User: The target is an acyltransferase from Microbulbifer: MPTTGTADSGTNPAPMPLETAEQFASALQRLIADARRHIVIYSQHLARPLYHEPHTVQALSDFARSSRYARVQILICDSEPLLRSPHRMLPLIQRLESRIELRKTQPGSEPDNYEFALADDRQLLLRTDGEKWLGQYQDENAVRTRQLREIFERAWLHAQPDPNLKQFFL
The starting design is an 86-residue minibinder: GLTFEKVEDMTFHDFKKEFNKDTPFEENMKDPEKFRLEKIAAKSYFRQIIDHDEFLKENGLEDTDENFDKFMEFYKELNKERRKLQ

Predicted structure:
Amino acid sequence: MPTTGTADSGTNPAPMPLETAEQFASALQRLIADARRHIVIYSQHLARPLYHEPHTVQALSDFARSSRYARVQILICDSEPLLRSPHRMLPLIQRLESRIELRKTQPGSEPDNYEFALADDRQLLLRTDGEKWLGQYQDENAVRTRQLREIFERAWLHAQPDPNLKQFFL
Amino acid sequence: GLTFEKVEDMTFHDFKKEFNKDTPFEENMKDPEKFRLEKIAAKSYFRQIIDHDEFLKENGLEDTDENFDKFMEFYKELNKERRKLQ
Repeated sequence: MPTTGTADSGTNPAPMPLETAEQFASALQRLIADARRHIVIYSQHLARPLYHEPHTVQALSDFARSSRYARVQILICDSEPLLRSPHRMLPLIQRLESRIELRKTQPGSEPDNYEFALADDRQLLLRTDGEKWLGQYQDENAVRTRQLREIFERAWLHAQPDPNLKQFFL
Repeated sequence: GLTFEKVEDMTFHDFKKEFNKDTPFEENMKDPEKFRLEKIAAKSYFRQIIDHDEFLKENGLEDTDENFDKFMEFYKELNKERRKLQ
């Protein structure tokens, strides 16, 4: 499990510790607003305080429209909460299918139970346990961001569109 | 079985469970009647986003599973009233 604090490179800004859903949502919105090219999101089920939040959805929409090269990749472990309670991310992804791609992890290849959002090989938002509001935000840490992106890419390689969500993206 | 009004009042989770119970999604979508049921369910999903947000705001409620269940009971009545006006 990734820890909060000073395990990163010593030349980067200190991590900002996060302890509430509201702090996570604000940090996520900041990460998206500062992104230029590429956002990846790994989440258990797109927790509603972060991803159903209207400002988050608007920020992702603005980012995806900001350039022809902007891309968002979203990896989730469980799609059932998205079907059980209506979620603003689904119409966003449907509307922007050329820019935003959602996949579901395959059993045995999913990352551990932490969650993260990364932008442009420099910014990271890390939630150290998907069941708790505890983690950190760093607006510049290429080493940690790259480490997490490699974890993401390995899981993404084996991930597929979720059959349970096909009707929203066809 | 599923009717247009019943589908409109369901969560998408419950709709999918029933819709694909005996027949795969792709086969269901070849039937014009079932295709229409799915489109009603999908439209309702998006309408639920809007109405749920308003329900929480107007009642000063937090976004919890319990309050979503209360919303769905309200949503069924809201749809009944909307159908009377059409």
Where do they meet?

Advisor: Binder helices 2, 4 and 5 gather around target residues Glu80 to Pro91, including a loop containing Pro86. The binder also reaches target Gln167, Phe168 and Arg48. All structures and binding effects here are computed rather than measured, and may be mistaken.

User: Binder Glu26 in helix 3 forms a salt bridge with target Lys166, and binder His52 in helix 4 grazes target Arg48. Does Glu26Asp/His52Asp leave binding better or worse?

Advisor: Far worse, by prediction, with no reliable placement of the binder. The shorter Asp26 may fall short of the lysine, but either mutation could be responsible.

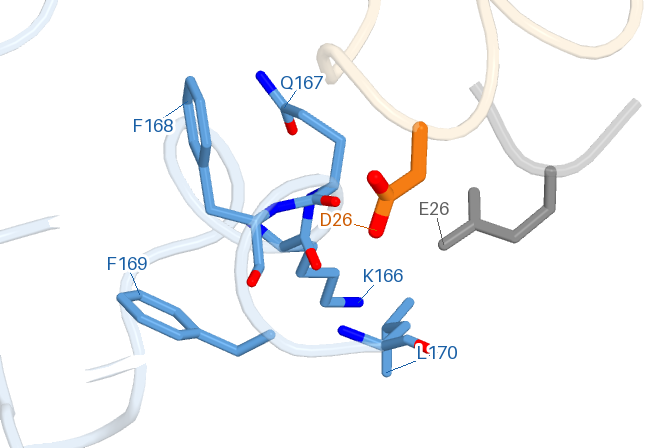
Glu26Asp overlaid on the earlier pose, with the old side chain gray, the new one orange and target Lys166 through Leu170 blue. The close-ups each come from a single predicted structure, whose polar contacts are dashed; the description keeps to bonds found in a majority of the models.

User: Binder Tyr45 in helix 4 hydrogen-bonds to the target backbone at Leu82 and His87 and rests against Pro86, Leu90 and Phe168. Gain, loss or no change from Tyr45Val?

Advisor: A large predicted loss, and no convincing complex forms. Valine probably leaves a gap, and it has no hydroxyl to offer that backbone.

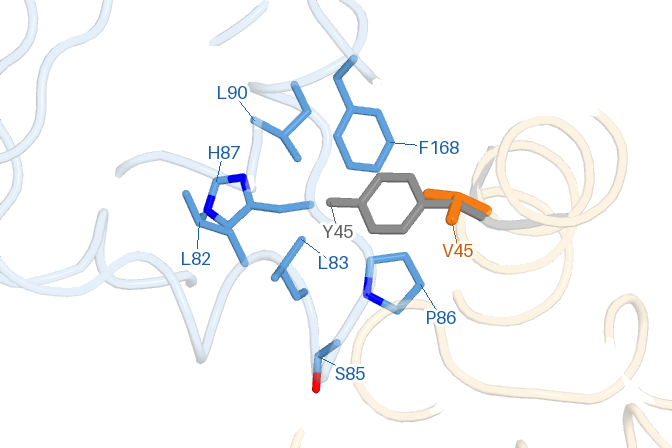
Tyr45Val overlaid on the earlier pose, near target Leu82, Pro86 and His87.

User: Binder Asp63, in a loop, pairs with target Arg48. Changing it along with that tyrosine gives Tyr45Met/Asp63Gln. Improvement or liability?

Advisor: A serious predicted liability, leaving the binder's position uncertain. Losing the tyrosine's ring and hydroxyl, the aspartate's charge, or both could explain it.

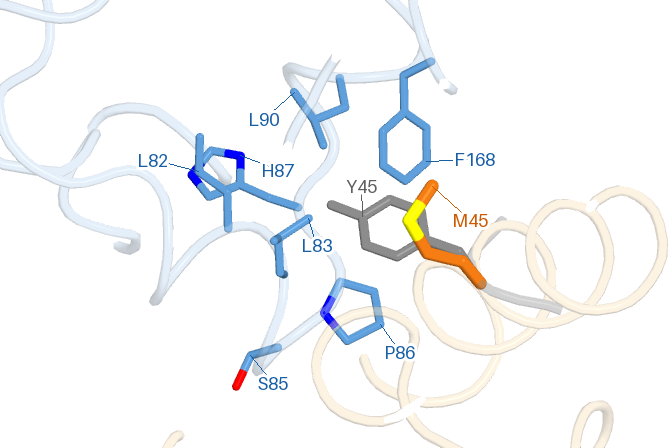
Tyr45Met overlaid on the earlier pose, near target Pro86, Leu90 and Phe168.

User: Binder Ile49 in helix 4 touches target Pro86, His87, Arg88 and Pro91, while binder Phe68 in helix 5 covers target Ser85 and Pro86. True or false: Ile49Gln/Phe68Leu would boost affinity.

Advisor: False; predicted affinity falls sharply, and no dependable pose emerges. A polar side chain and a smaller one may together loosen the packing around the target loop.

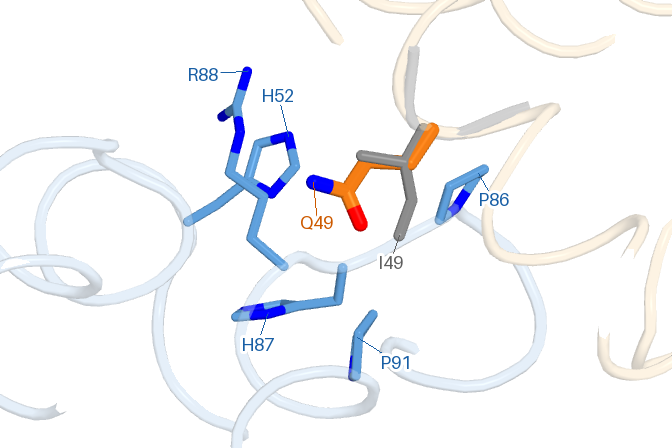
Ile49Gln beside target Pro86, His87, Arg88 and Pro91.

User: Binder His13 in helix 2 hydrogen-bonds to target Glu80, lies against Leu83 and Arg84, and shares a backbone hydrogen bond with Leu83. What does His13Leu do to affinity?

Advisor: It raises predicted affinity greatly, making this design the running best. Leucine trades the Glu80 hydrogen bond for packing and keeps the other contacts. Binder Thr11 now touches target Arg84, binder Asp65 forms a salt bridge with that arginine, and binder Phe12 bonds backbone to backbone with target Leu83. Leucine's shape seems to help the whole neighborhood settle.

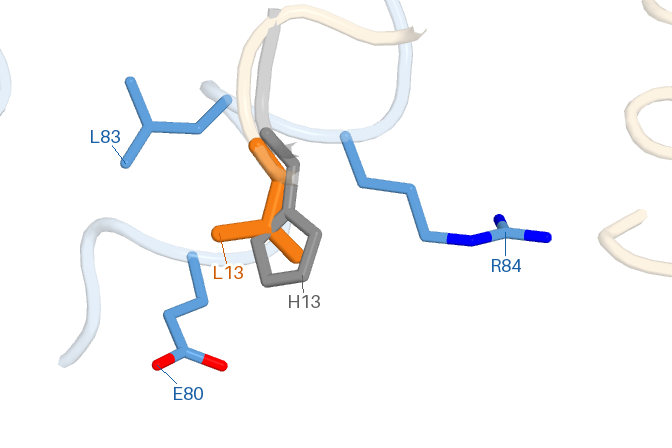
His13Leu beside target Glu80, Leu83 and Arg84.

User: Binder Glu38 in helix 4 touches target Gln167, and binder Tyr45 still bonds to the target backbone. With Leu13 carried forward, how does Glu38Tyr/Tyr45Phe affect binding strength?

Advisor: Computed binding strength decreases. Tyr38 hydrogen-bonds to the backbone of target Gln167 and Phe168 and touches Leu170. Phe45 keeps the ring's packing but loses the hydroxyl's bonds, and binder Phe12 loses its hold on target Leu83. The missing hydroxyl is a plausible cause, though this pair doesn't isolate it.

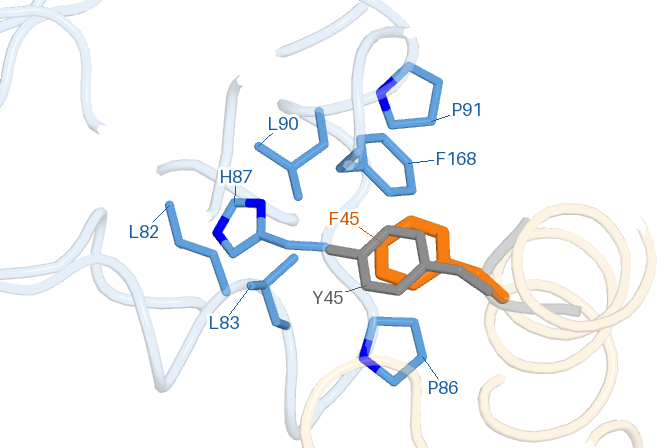
Tyr45Phe among target Leu82, Pro86, His87 and Phe168.

User: In the running best, binder Phe12 in helix 2 nestles against target Leu83, Gln167 and Phe168. Is binding better or worse with Phe12Trp?

Advisor: It is predicted to be worse. Tryptophan adds a hydrogen bond to the backbone of target Asn164, but both it and binder Phe46 lose contact with target Phe168. The larger ring probably disturbs that hydrophobic cluster.

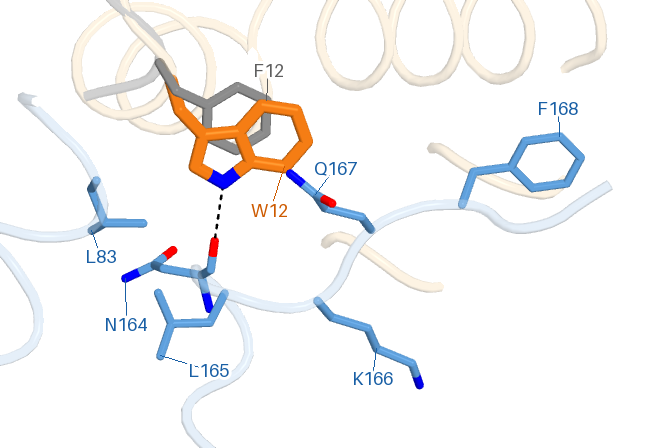
Phe12Trp near target Leu83, Asn164, Gln167 and Phe168.

User: Binder Leu13 sits against target Glu80, Leu83 and Arg84. Gain, loss or no change from Leu13Val?

Advisor: A large computed loss. Valine keeps the same partners, and only binder Thr11's contact with target Arg84 disappears, so the contacts don't explain the size of the drop. Perhaps a short, beta-branched side chain suits this helix poorly.

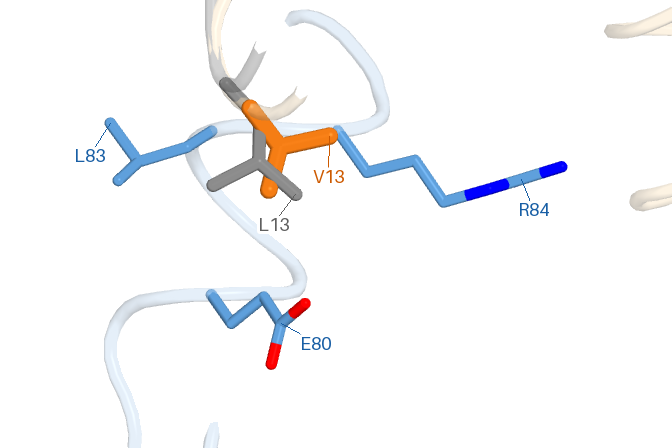
Leu13Val beside target Glu80, Leu83 and Arg84.

User: Back at binder Phe12, against target Leu83, Gln167 and Phe168, does Phe12Leu improve binding, or is it a liability?

Advisor: Neither; it is predicted to be neutral, so Phe12 stays. Leucine preserves those contacts, and binder Phe46 gains one with target Gln94. Apparently a moderately sized hydrophobic group suffices here.

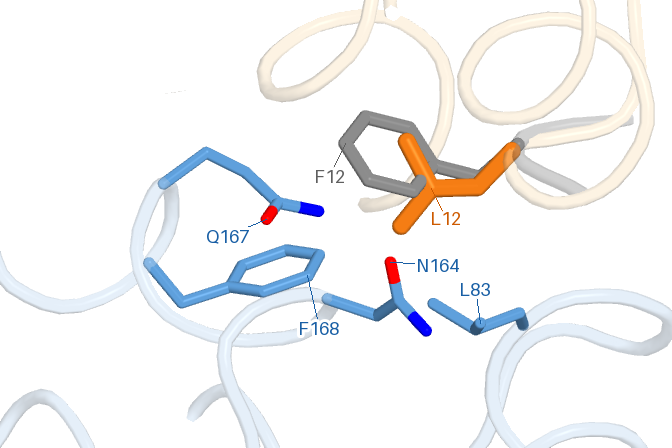
Phe12Leu near target Leu83, Gln167 and Phe168.

User: Binder Thr11, in a loop, touches target Arg84, and binder Tyr45 bonds to target Leu82 and His87. True or false: Thr11Ser/Tyr45Trp would boost affinity.

Advisor: False; expected affinity drops steeply, with no trustworthy pose. Tryptophan may be too bulky to sit as tyrosine does, and losing threonine's methyl group could add to the cost.

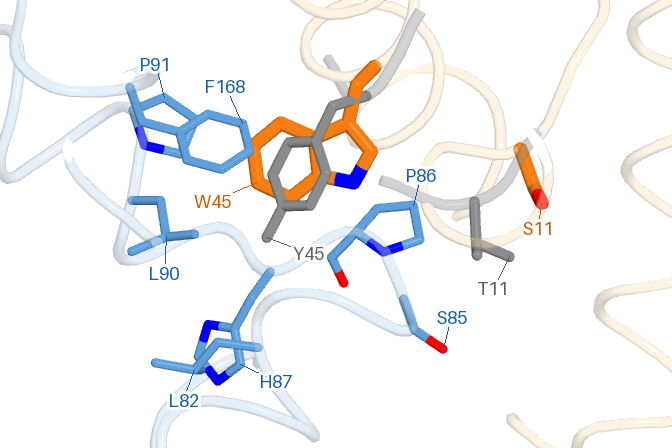
Thr11Ser/Tyr45Trp with target Leu82, Pro86, His87 and Phe168.

User: Binder Asp53 in helix 4 forms a salt bridge with target Arg88. What does Asp53Ser do to affinity?

Advisor: Nothing meaningful in the prediction, so Asp53 stays. Serine hydrogen-bonds to the same arginine, suggesting that an uncharged polar partner is enough.

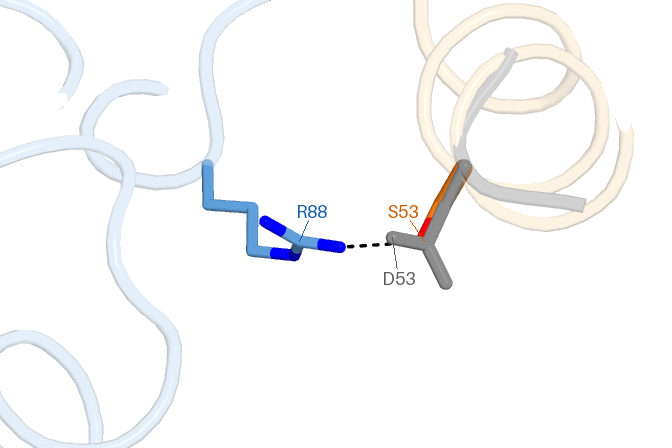
Asp53Ser beside target Arg88.

User: Binder Glu38 touches target Gln167, and binder Ile49 spans target Pro86, His87, Arg88 and Pro91. Identify the impact of Glu38Tyr/Ile49Met on binding strength.

Advisor: Predicted binding strength increases, and this design becomes the running best. Tyr38 again bonds to the backbone of target Gln167 and Phe168 and meets Leu170, while Met49 keeps isoleucine's partners except Pro91. Binder Lys16 gains contacts with target Leu83 and Asn164, and binder Lys17 pairs with target Glu80, though binder Phe12 and Tyr45 shed some packing. Tyrosine's reach and methionine's flexibility may both help; neither can be credited alone.

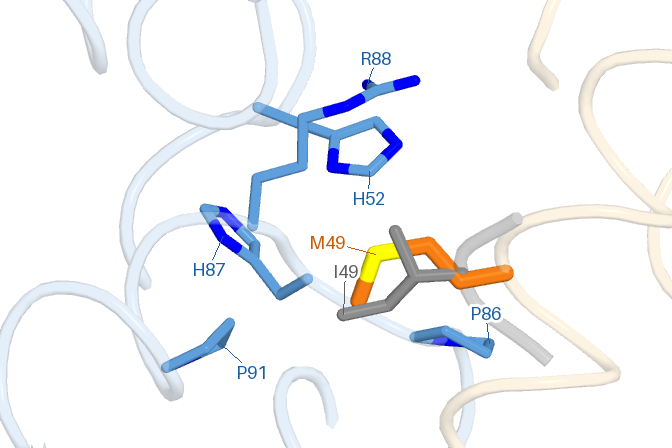
Ile49Met beside target Pro86, His87, Arg88 and Pro91.

User: In that design, binder Leu13 touches target Glu80, Leu83 and Arg84, and binder Met49 touches target Pro86, His87 and Arg88. Is binding better or worse with Leu13Glu/Met49Tyr?

Advisor: Far worse, as modelled, and the binder has no clear placement. Glutamate may repel target Glu80, and the rigid tyrosine may crowd the loop.

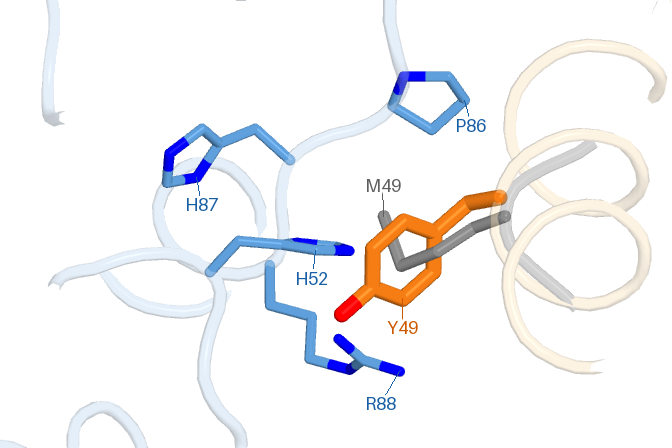
Met49Tyr overlaid on the earlier pose, near target Pro86, His87 and Arg88.

User: Binder Met49 lies along that same loop, and binder His52 only brushes target Arg48. Gain, loss or no change from Met49Trp/His52Glu?

Advisor: A large predicted loss, without a credible pose. Tryptophan may not fit, but both designs with an acid at binder position 52 fare badly, so charge could matter too.

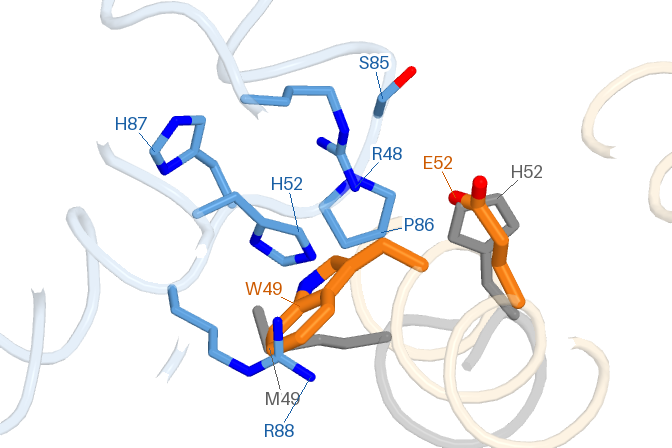
Met49Trp/His52Glu overlaid on the earlier pose, near target Arg48, Pro86 and Arg88.

User: Binder Leu13 meets target Glu80, Leu83 and Arg84. Binder Lys16, also in helix 2, touches target Leu83 and hydrogen-bonds to Asn164. Is Leu13Tyr/Lys16Met an improvement or a liability?

Advisor: Neither; predicted binding is about level, and the running best stands. Tyr13 keeps leucine's contacts and hydrogen-bonds to target Glu80, while binder Lys17 loses its salt bridge there. Met16 touches target Gln167 instead of the lysine's partners. Gains and losses may cancel.

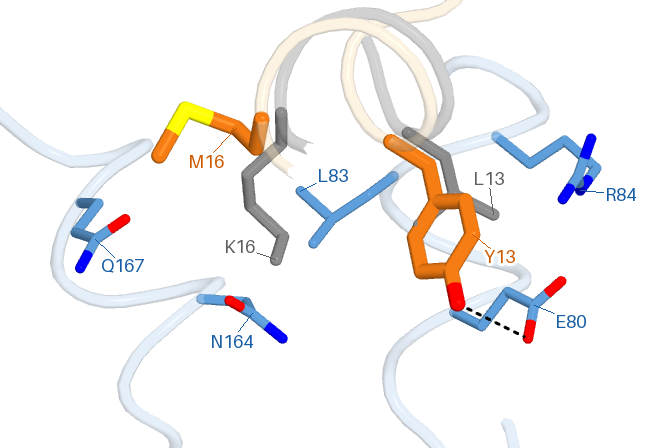
Leu13Tyr/Lys16Met near target Glu80, Leu83, Asn164 and Gln167.

User: Which design is best overall?

Advisor: His13Leu/Glu38Tyr/Ile49Met, with a confidently modelled interface and far better predicted binding than the start: GLTFEKVEDMTFLDFKKEFNKDTPFEENMKDPEKFRLYKIAAKSYFRQMIDHDEFLKENGLEDTDENFDKFMEFYKELNKERRKLQ

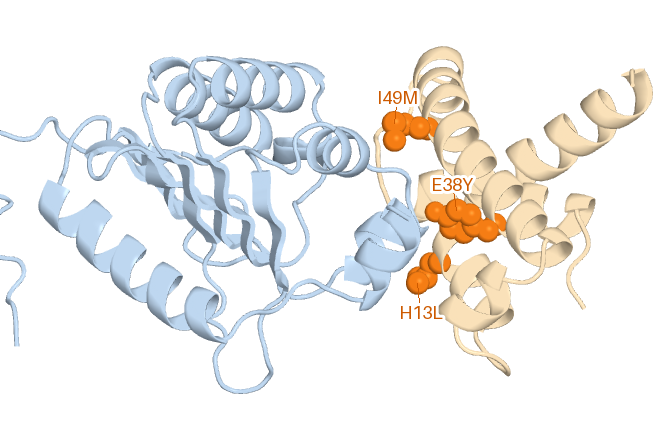
The final complex, with the target pale blue, the binder pale orange and the His13Leu/Glu38Tyr/Ile49Met side chains as orange spheres.

User: What does this target want from a binder?

Advisor: The predictions favor close packing around target Leu83, Pro86 and Phe168, together with hydrogen bonds to the target backbone. On the binder, that means tyrosine at 45, leucine at 13 and phenylalanine or leucine at 12; Tyr13 is tolerated alongside Met16. Tyr38 and Met49 are favored as a pair, and either aspartate or serine serves at 53.

They disfavor valine at 13, tryptophan at 12 and every replacement tried at 45, though only valine appears there alone. Paired mutations give less certain warnings against glutamine or large rings at 49, acids at 13 or 52, and disturbing binder Thr11, Glu26, Asp63 or Phe68.